# Mutations at the interface between a nanobody and a NIPSNAP family protein

The target was a NIPSNAP family protein from Micrococcales, possibly a single domain of it: MTFELRTYRSTPGRIDSLLARFRDHTDAIFATHGMVSLGYWVSDSDADTLIYVLRHDGDPALNWAAFQADPAWQAAKATSIEGGEIVADIQSIMMSPTDFSRAM

The starting binder was a nanobody (VHH) of 118 residues: EVQLVESGGGLVQAGGSLRLSCAASGSISSDNTQRWYRQAPGKQRELVASIKSGGRKEYVDSVKGRFTISRDNAENTLYLQMNSLKPEDTAVYYCWDESSKLEGGWYWGQGTQVTVSS

Predicted starting complex, target first:
Amino acid sequence: MTFELRTYRSTPGRIDSLLARFRDHTDAIFATHGMVSLGYWVSDSDADTLIYVLRHDGDPALNWAAFQADPAWQAAKATSIEGGEIVADIQSIMMSPTDFSRAM
Amino acid sequence: EVQLVESGGGLVQAGGSLRLSCAASGSISSDNTQRWYRQAPGKQRELVASIKSGGRKEYVDSVKGRFTISRDNAENTLYLQMNSLKPEDTAVYYCWDESSKLEGGWYWGQGTQVTVSS
Repeated sequence: MTFELRTYRSTPGRIDSLLARFRDHTDAIFATHGMVSLGYWVSDSDADTLIYVLRHDGDPALNWAAFQADPAWQAAKATSIEGGEIVADIQSIMMSPTDFSRAM
Repeated sequence: EVQLVESGGGLVQAGGSLRLSCAASGSISSDNTQRWYRQAPGKQRELVASIKSGGRKEYVDSVKGRFTISRDNAENTLYLQMNSLKPEDTAVYYCWDESSKLEGGWYWGQGTQVTVSS
């Protein structure tokens, strides 16, 4: 299993649109591609920053490729950006578990 | 926009050899992992070989001893030497670079076709 920490900076003022896309579309679509969310958080110090952690069942590069090709995701993204981009920046860190983590 | 371009594929008899190349428009860095994947008709894309930061190489069992991954950082090029080819190796081959990220994943080029006839 491989884990991925993702940090999104929304376009200013668009955090609610970003959260809605995850809540209504993205999270469910992840689950169909071996990508299981462990949590979603908004930074207390920066309300435009969304942070989440994914567990990848299988190869993350292949999981993301399948996710990007999914028509449901393509439609959800296209709809979310009709009024302009909602994501300004994305950071990604691939992570391996230690032997002292609680069960995930 | 294209950031990775695979080449060197072709038609070859079983037992033959091919060398694939992957040209990057950016830098191939020894600080990152590079990989080769392949996709046979009607099948899912699969990992073939990795070269990690520091140069450690890993292979799937079906190609161990036959395939060799290497990189030339000065030329921004990743290679896959394929020897003792089998019909089962027929696939489109794709290179992958850890630093070539997109929103929601990594960049994938068009790949290069390898066809091994018996």

The site combined a helical surface, including target Ala61, Trp64 and Gln68, with strand residues such as Ile90 and Ser92. The nanobody met it through CDR3, one CDR1 residue and several framework side chains. Residues are numbered sequentially along each chain, not by an antibody scheme.

All structures and binding effects described here came from computation, not experiment. Each variant was built from, and compared with, the best design up to that point, called the incumbent.

## CDR3 contacts with the helices and strands

W96R+E103N was predicted to be a large downgrade to binding. In the starting design, binder Trp96 rested against target Ala61, while binder Glu103 formed salt bridges with Arg21 and Lys77, lay against Ile90 and hydrogen-bonded through its backbone to Gln68. The variant could not be placed reliably on the target. Putting a charge at a hydrophobic contact and removing one from a basic patch could both have been costly, but their effects were not separated.

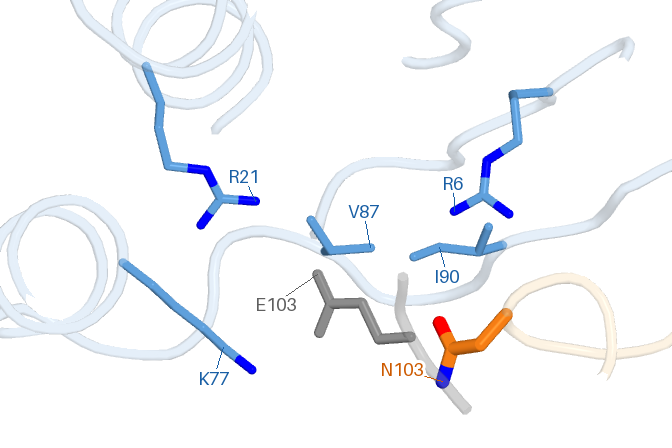
E103N is shown near target Arg21, Lys77 and Ile90, with the old side chain in gray, the new one in orange and target residues in blue. Each close-up shows one of several predicted models, with close polar atoms joined by dashes; the text counts only contacts that most of the models share.

With K101Y, the binder appeared in the model to hold the target less tightly. Binder Lys101 had donated a hydrogen bond to the backbone of target Ser92. The tyrosine variant had no dependable binding mode, which suggested that in this loop a rigid ring did not make up for the flexible lysine.

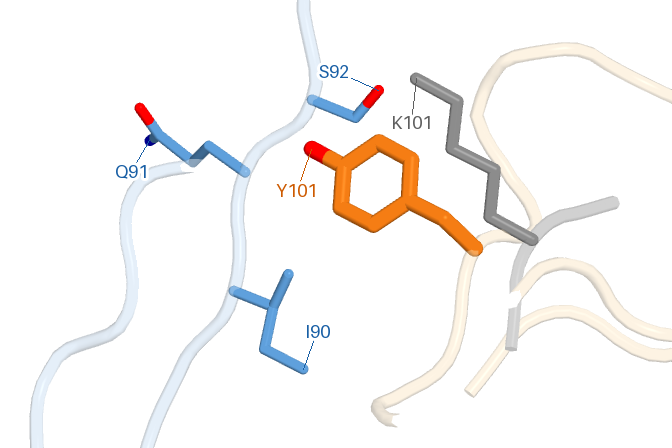
K101Y is shown beside target Ile90, Gln91 and Ser92.

The K101L+G105L variant's predicted engagement with the target faded, and its position was uncertain. Leucine at binder position 101 had no polar group with which to continue the side-chain bond to Ser92. The second leucine added bulk where Gly105 had only grazed target Trp64 and Gln68. Either mutation could have been responsible.

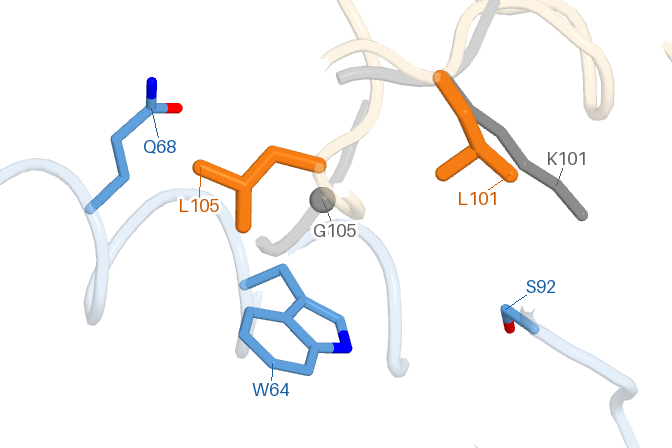
K101L+G105L is shown with target Trp64, Gln68 and Ser92.

K101E+W106N also amounted to a downgrade in computed binding, with no trustworthy pose. Binder Trp106 had covered target Pro60, Ala61 and Trp64, a nonpolar patch that the small, polar asparagine was unlikely to fill. Glutamate at position 101 also replaced a hydrogen-bond donor with an acceptor, a probable mismatch for the Ser92 contact.

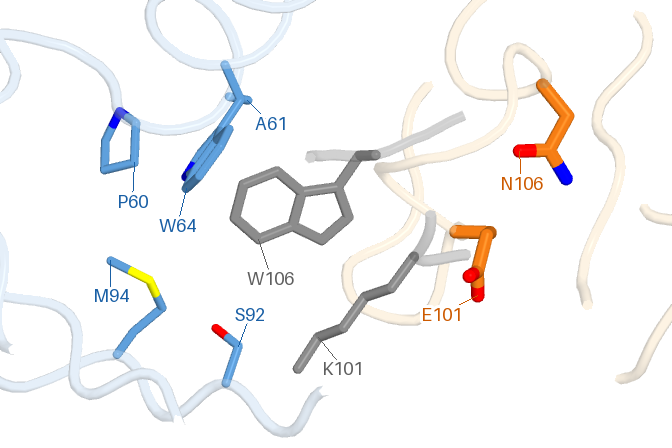
K101E+W106N is laid onto the earlier design's pose, near target Pro60, Ala61, Trp64 and Ser92.

## CDR1 and the target's Asp59 loop

With R35G, the binder was predicted to bind far less tightly. Arg35 in CDR1 had formed a salt bridge with target Asp59, which also accepted a hydrogen bond from framework Tyr37. Once the side chain was gone, the model no longer settled on a clear complex. This single mutation pointed to the charge pair as an anchor, although glycine might also have loosened the nanobody's own structure.

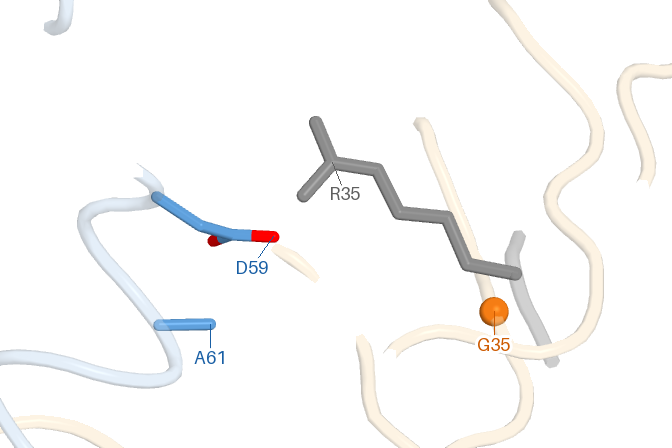
R35G is shown next to target Asp59 and Ala61.

## The CDR3 tip around target Gln68

Modelled engagement fell sharply for L102V+G104I+G105Q, which lacked a well-defined pose. Binder Leu102 had made no consistent contact, but the backbone of Gly104 had hydrogen-bonded to target Gln68, and Gly105 had sat at the edge of Trp64 and Gln68. Glycine permits backbone angles that other residues, especially β-branched isoleucine, resist. Replacing both glycines may therefore have distorted the turn.

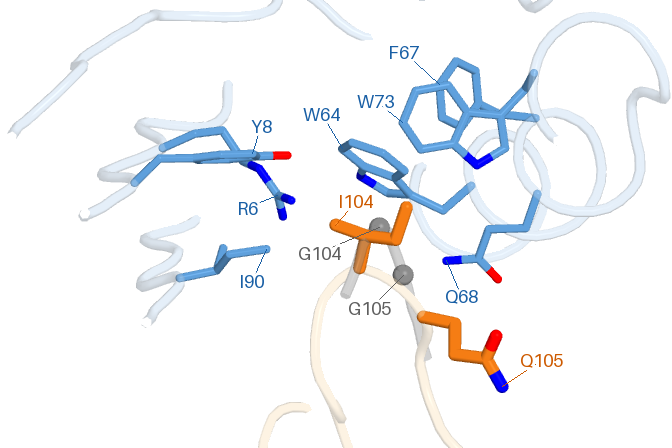
G104I+G105Q is shown among target Arg6, Trp64, Phe67, Gln68 and Trp73.

G104F+G105D was likewise a large downgrade to predicted binding. It replaced the same two binder glycines with a ring and a carboxylate, and no convincing arrangement remained to preserve the backbone bond to target Gln68. Crowding or backbone strain was a plausible cause, though neither could be assigned to one position.

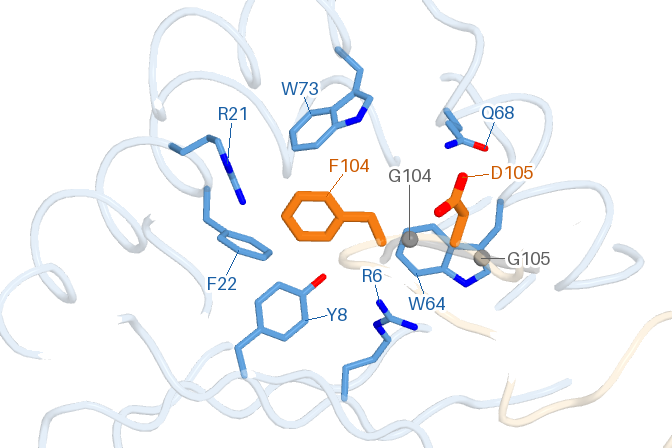
G104F+G105D is shown among target Arg6, Tyr8, Trp64, Gln68 and Trp73.

With G104D, the binder was predicted to bind much more tightly, and this variant became the incumbent. Binder Asp104 kept the backbone hydrogen bond to target Gln68 and added a salt bridge with Lys77, a hydrogen bond to Trp73, and packing against Phe67, Gln68 and Trp73. A short acid evidently suited a recess offering both a positive charge and an indole donor.

Neighbouring binder residues adjusted as well. Lys101 came to lie against target Ile90, Glu103 shifted its packing from Ile90 to Lys77, and the backbone of Trp106 gained a hydrogen bond to Gln68.

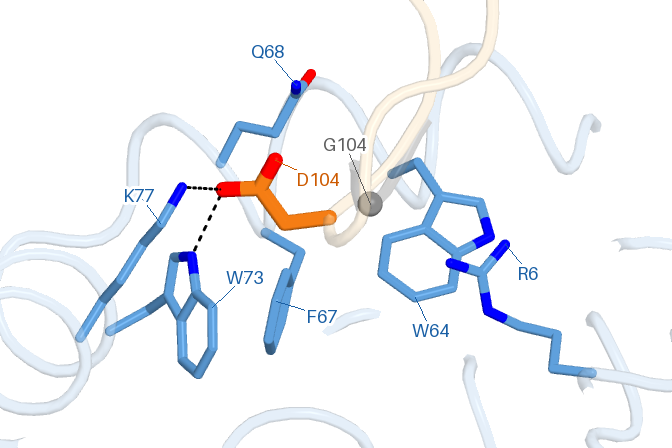
G104D is shown with target Phe67, Gln68, Trp73 and Lys77.

## CDR3 along the target's strands

The L102T variant's computed engagement remained about steady, so the incumbent was retained. Binder Leu102 had only brushed target Arg6, Gln68 and Ile90, whereas Thr102 formed a backbone hydrogen bond to Arg6. Elsewhere, binder Asp104 gained a hydrogen bond to Gln68, and framework Trp108 lost its packing against Leu62. These changes may have offset one another.

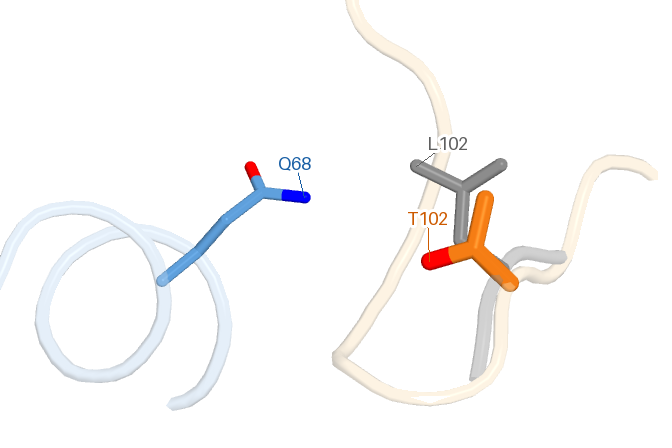
L102T is shown near target Gln68.

S30N+K101Y+L102T was an upgrade to predicted binding and was carried forward as the incumbent. Binder Tyr101 gave up the lysine's hydrogen bond to target Ser92 but lay across Ile90, Gln91 and Ser92, adding Gln91 to the packed surface. Thr102 again bonded through its backbone to Arg6, and position 30 had no lasting contact before or after. The backbone of binder Gly105 gained a bond to Arg6 as that of Glu103 lost one. Glu103 also regained its packing on Ile90, while Trp108 drew away from Leu62.

No single mutation could be credited. K101Y had been unfavorable in the starting design, so its effect possibly depended on the surrounding loop, which now included Asp104 and Thr102.

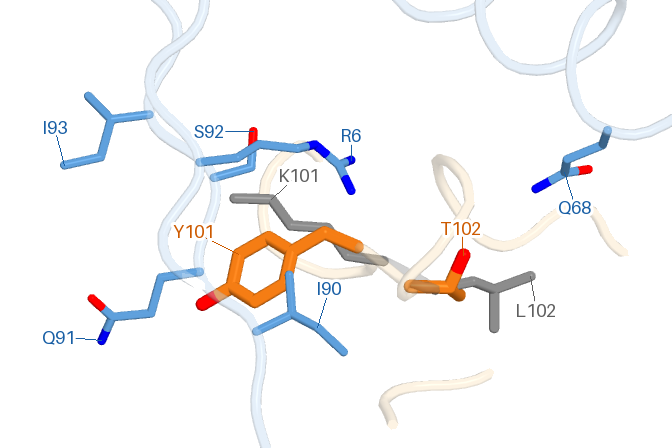
K101Y+L102T is shown with target Arg6, Ile90, Gln91 and Ser92.

With Y101F, the binder was expected to bind less tightly. Binder Phe101 lay against target Ile90, Gln91 and Ser92 just as the tyrosine had, so the contacts did not explain the decline. The only chemical difference was the hydroxyl group, which might have helped by keeping the ring's edge compatible with water.

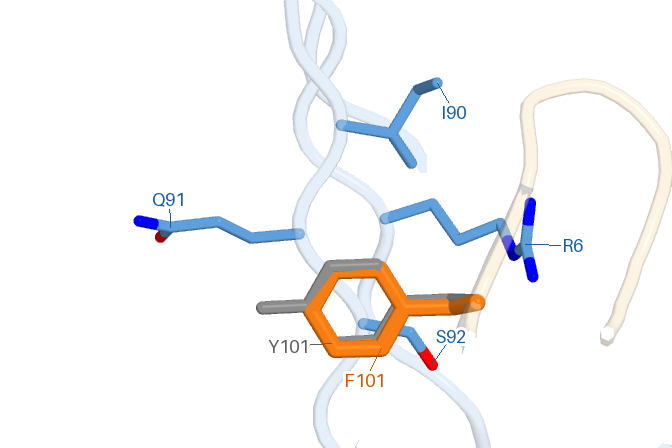
Y101F is shown beside target Ile90, Gln91 and Ser92.

## The CDR3 turn and target Arg6, Arg21 and Lys77

Predicted engagement dropped steeply for T102F+D104S+G105K, and the binder's placement became unreliable. Serine could not reproduce the salt bridge from binder Asp104 to target Lys77. Thr102 and Gly105 had both bonded to Arg6 through their backbones and now carried much larger side chains, one of them sharing the arginine's charge. Any of these changes could have unseated the loop.

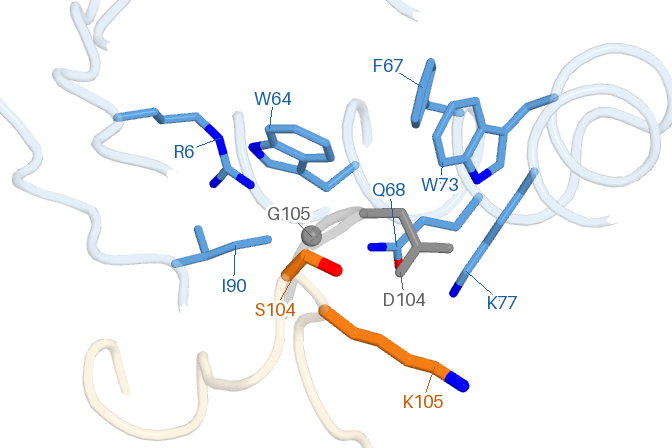
D104S+G105K is shown with target Arg6, Gln68, Trp73 and Lys77.

Y101F+E103K+D104F was a major downgrade in the model and yielded no credible complex. In the incumbent, binder Glu103 paired with target Arg21 and Lys77, packed against Lys77, Val87 and Ile90, and bonded through its backbone to Tyr8, despite lying near the like-charged Glu85. The variant reversed that charge and removed the acid at position 104, probably leaving the basic patch facing a repulsive loop. It also carried Y101F, which had been unfavorable alone.

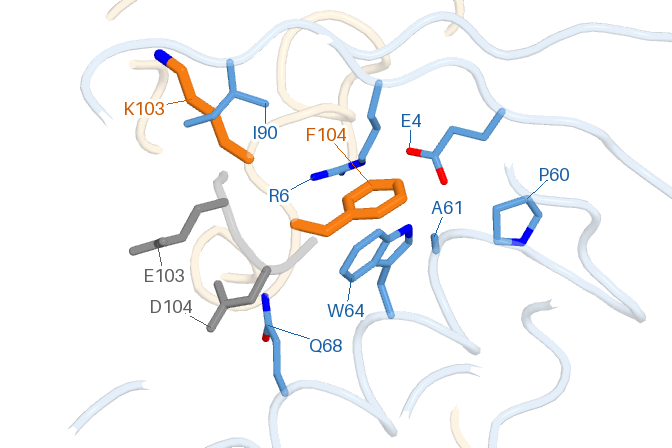
E103K+D104F is laid onto the earlier design's pose, near target Arg6, Trp64, Gln68 and Ile90.

With G105A, the binder's predicted hold on the target was far weaker. Binder Gly105 had contributed a backbone hydrogen bond to target Arg6, which alanine could in principle also form. Yet one added methyl group left the pose unresolved, suggesting that the position had very little room or required a backbone shape particular to glycine.

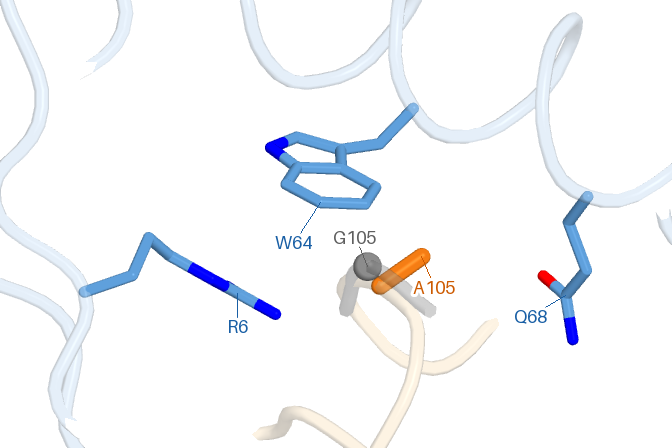
G105A is shown with target Arg6, Trp64 and Gln68.

The G105K variant's engagement also faded markedly in the computation, with no secure placement to support the backbone bond to target Arg6. Repulsion between the binder's new lysine and that arginine may have contributed. Because neutral alanine had fared poorly too, the loss of glycine was the simpler explanation.

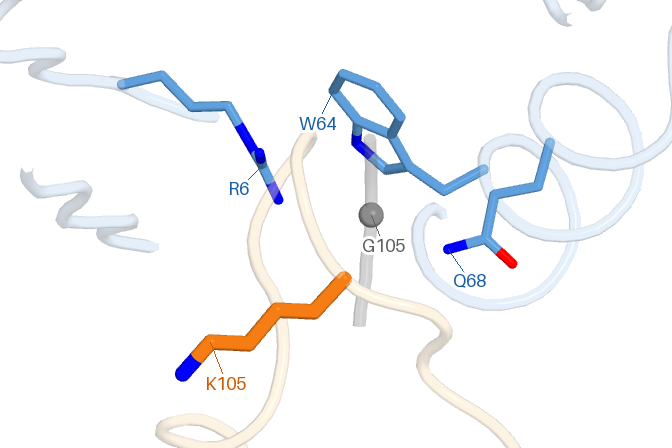
G105K is laid onto the earlier design's pose, beside target Arg6, Trp64 and Gln68.

G105N was another large downgrade to predicted binding, although this variant did adopt a defined pose. Binder Asn105 hydrogen-bonded to target Gln68 and the backbone of Ala65, and packed against both. However, the bond to Arg6 disappeared, and binder Glu103 lost its packing on Lys77 and Val87 while moving away from Glu85. The new contacts seemed to come at the cost of the loop's overall seating, consistent with a need for glycine.

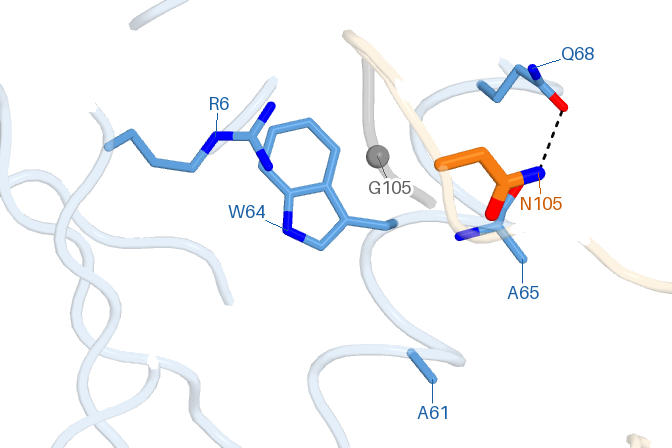
G105N is shown with target Arg6, Trp64, Ala65 and Gln68.

## The region around target Trp64 and Met94

With T33N+W106Y, the binder was predicted to bind more tightly, and the variant replaced the incumbent. Binder Trp106 had packed against target Pro60, Ala61, Trp64 and Met94, with a backbone bond to Gln68. Tyr106 kept only Trp64 and Met94 of these partners but added hydrogen bonds to Glu4 and Ser92, and binder Asp104 gained one to Gln68.

A phenol plausibly suited this spot by offering a ring to the nonpolar residues and a hydroxyl to the polar strand residues. Position 33 in CDR1 made no persistent target contact in either design, but an indirect contribution from T33N could not be excluded.

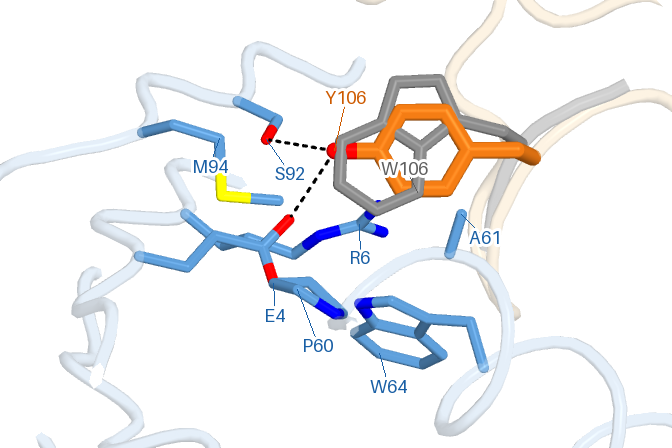
W106Y is shown with target Glu4, Trp64, Ser92 and Met94.

## The resulting interface

The best design overall carried S30N+T33N+K101Y+L102T+G104D+W106Y: EVQLVESGGGLVQAGGSLRLSCAASGSISNDNNQRWYRQAPGKQRELVASIKSGGRKEYVDSVKGRFTISRDNAENTLYLQMNSLKPEDTAVYYCWDESSYTEDGYYWGQGTQVTVSS

Its interface was modelled with confidence, and its predicted binding was far better than that of the starting nanobody.

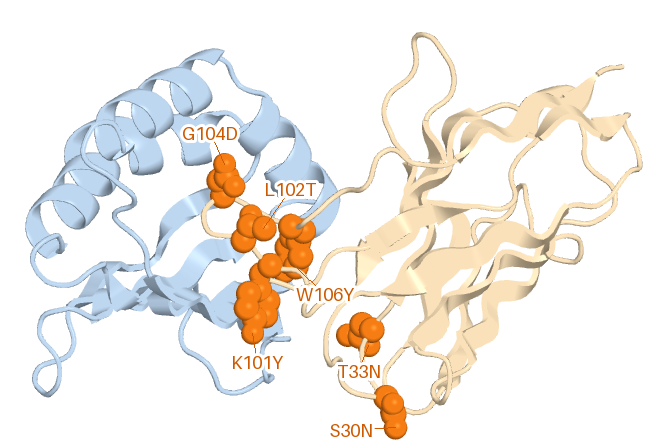
The whole final complex is shown with the target in pale blue, the binder in pale orange and side chains that differ from the start as orange spheres.

The predictions favored complementary charges at two sites: binder Arg35 against target Asp59, and binder Glu103 and Asp104 against the basic patch of Arg21 and Lys77. Positions 35 and 104 were supported by single mutations, whereas Glu103 was changed only in combinations.

Around these anchors, the favored binder had tyrosine at 101 over the target's Ile90 to Ser92 strand, glycine at 105 beside Arg6, and tyrosine at 106 linking Trp64 and Met94 with Glu4 and Ser92. Position 102 accepted leucine or threonine about equally. Binder Tyr37, Arg45, Trp96 and Trp108 together covered target Asp59, Ala61, Leu62 and Ala65, although none was tested alone.

The predictions argued against removing Arg35, taking the hydroxyl from Tyr101 or adding a side chain at 105, even one that made new contacts. More tentatively, since the evidence came from combined mutations, they disfavored losing the acid at 103, placing a bulky hydrophobic residue at 104 and giving up the aromatic ring at 96 or 106.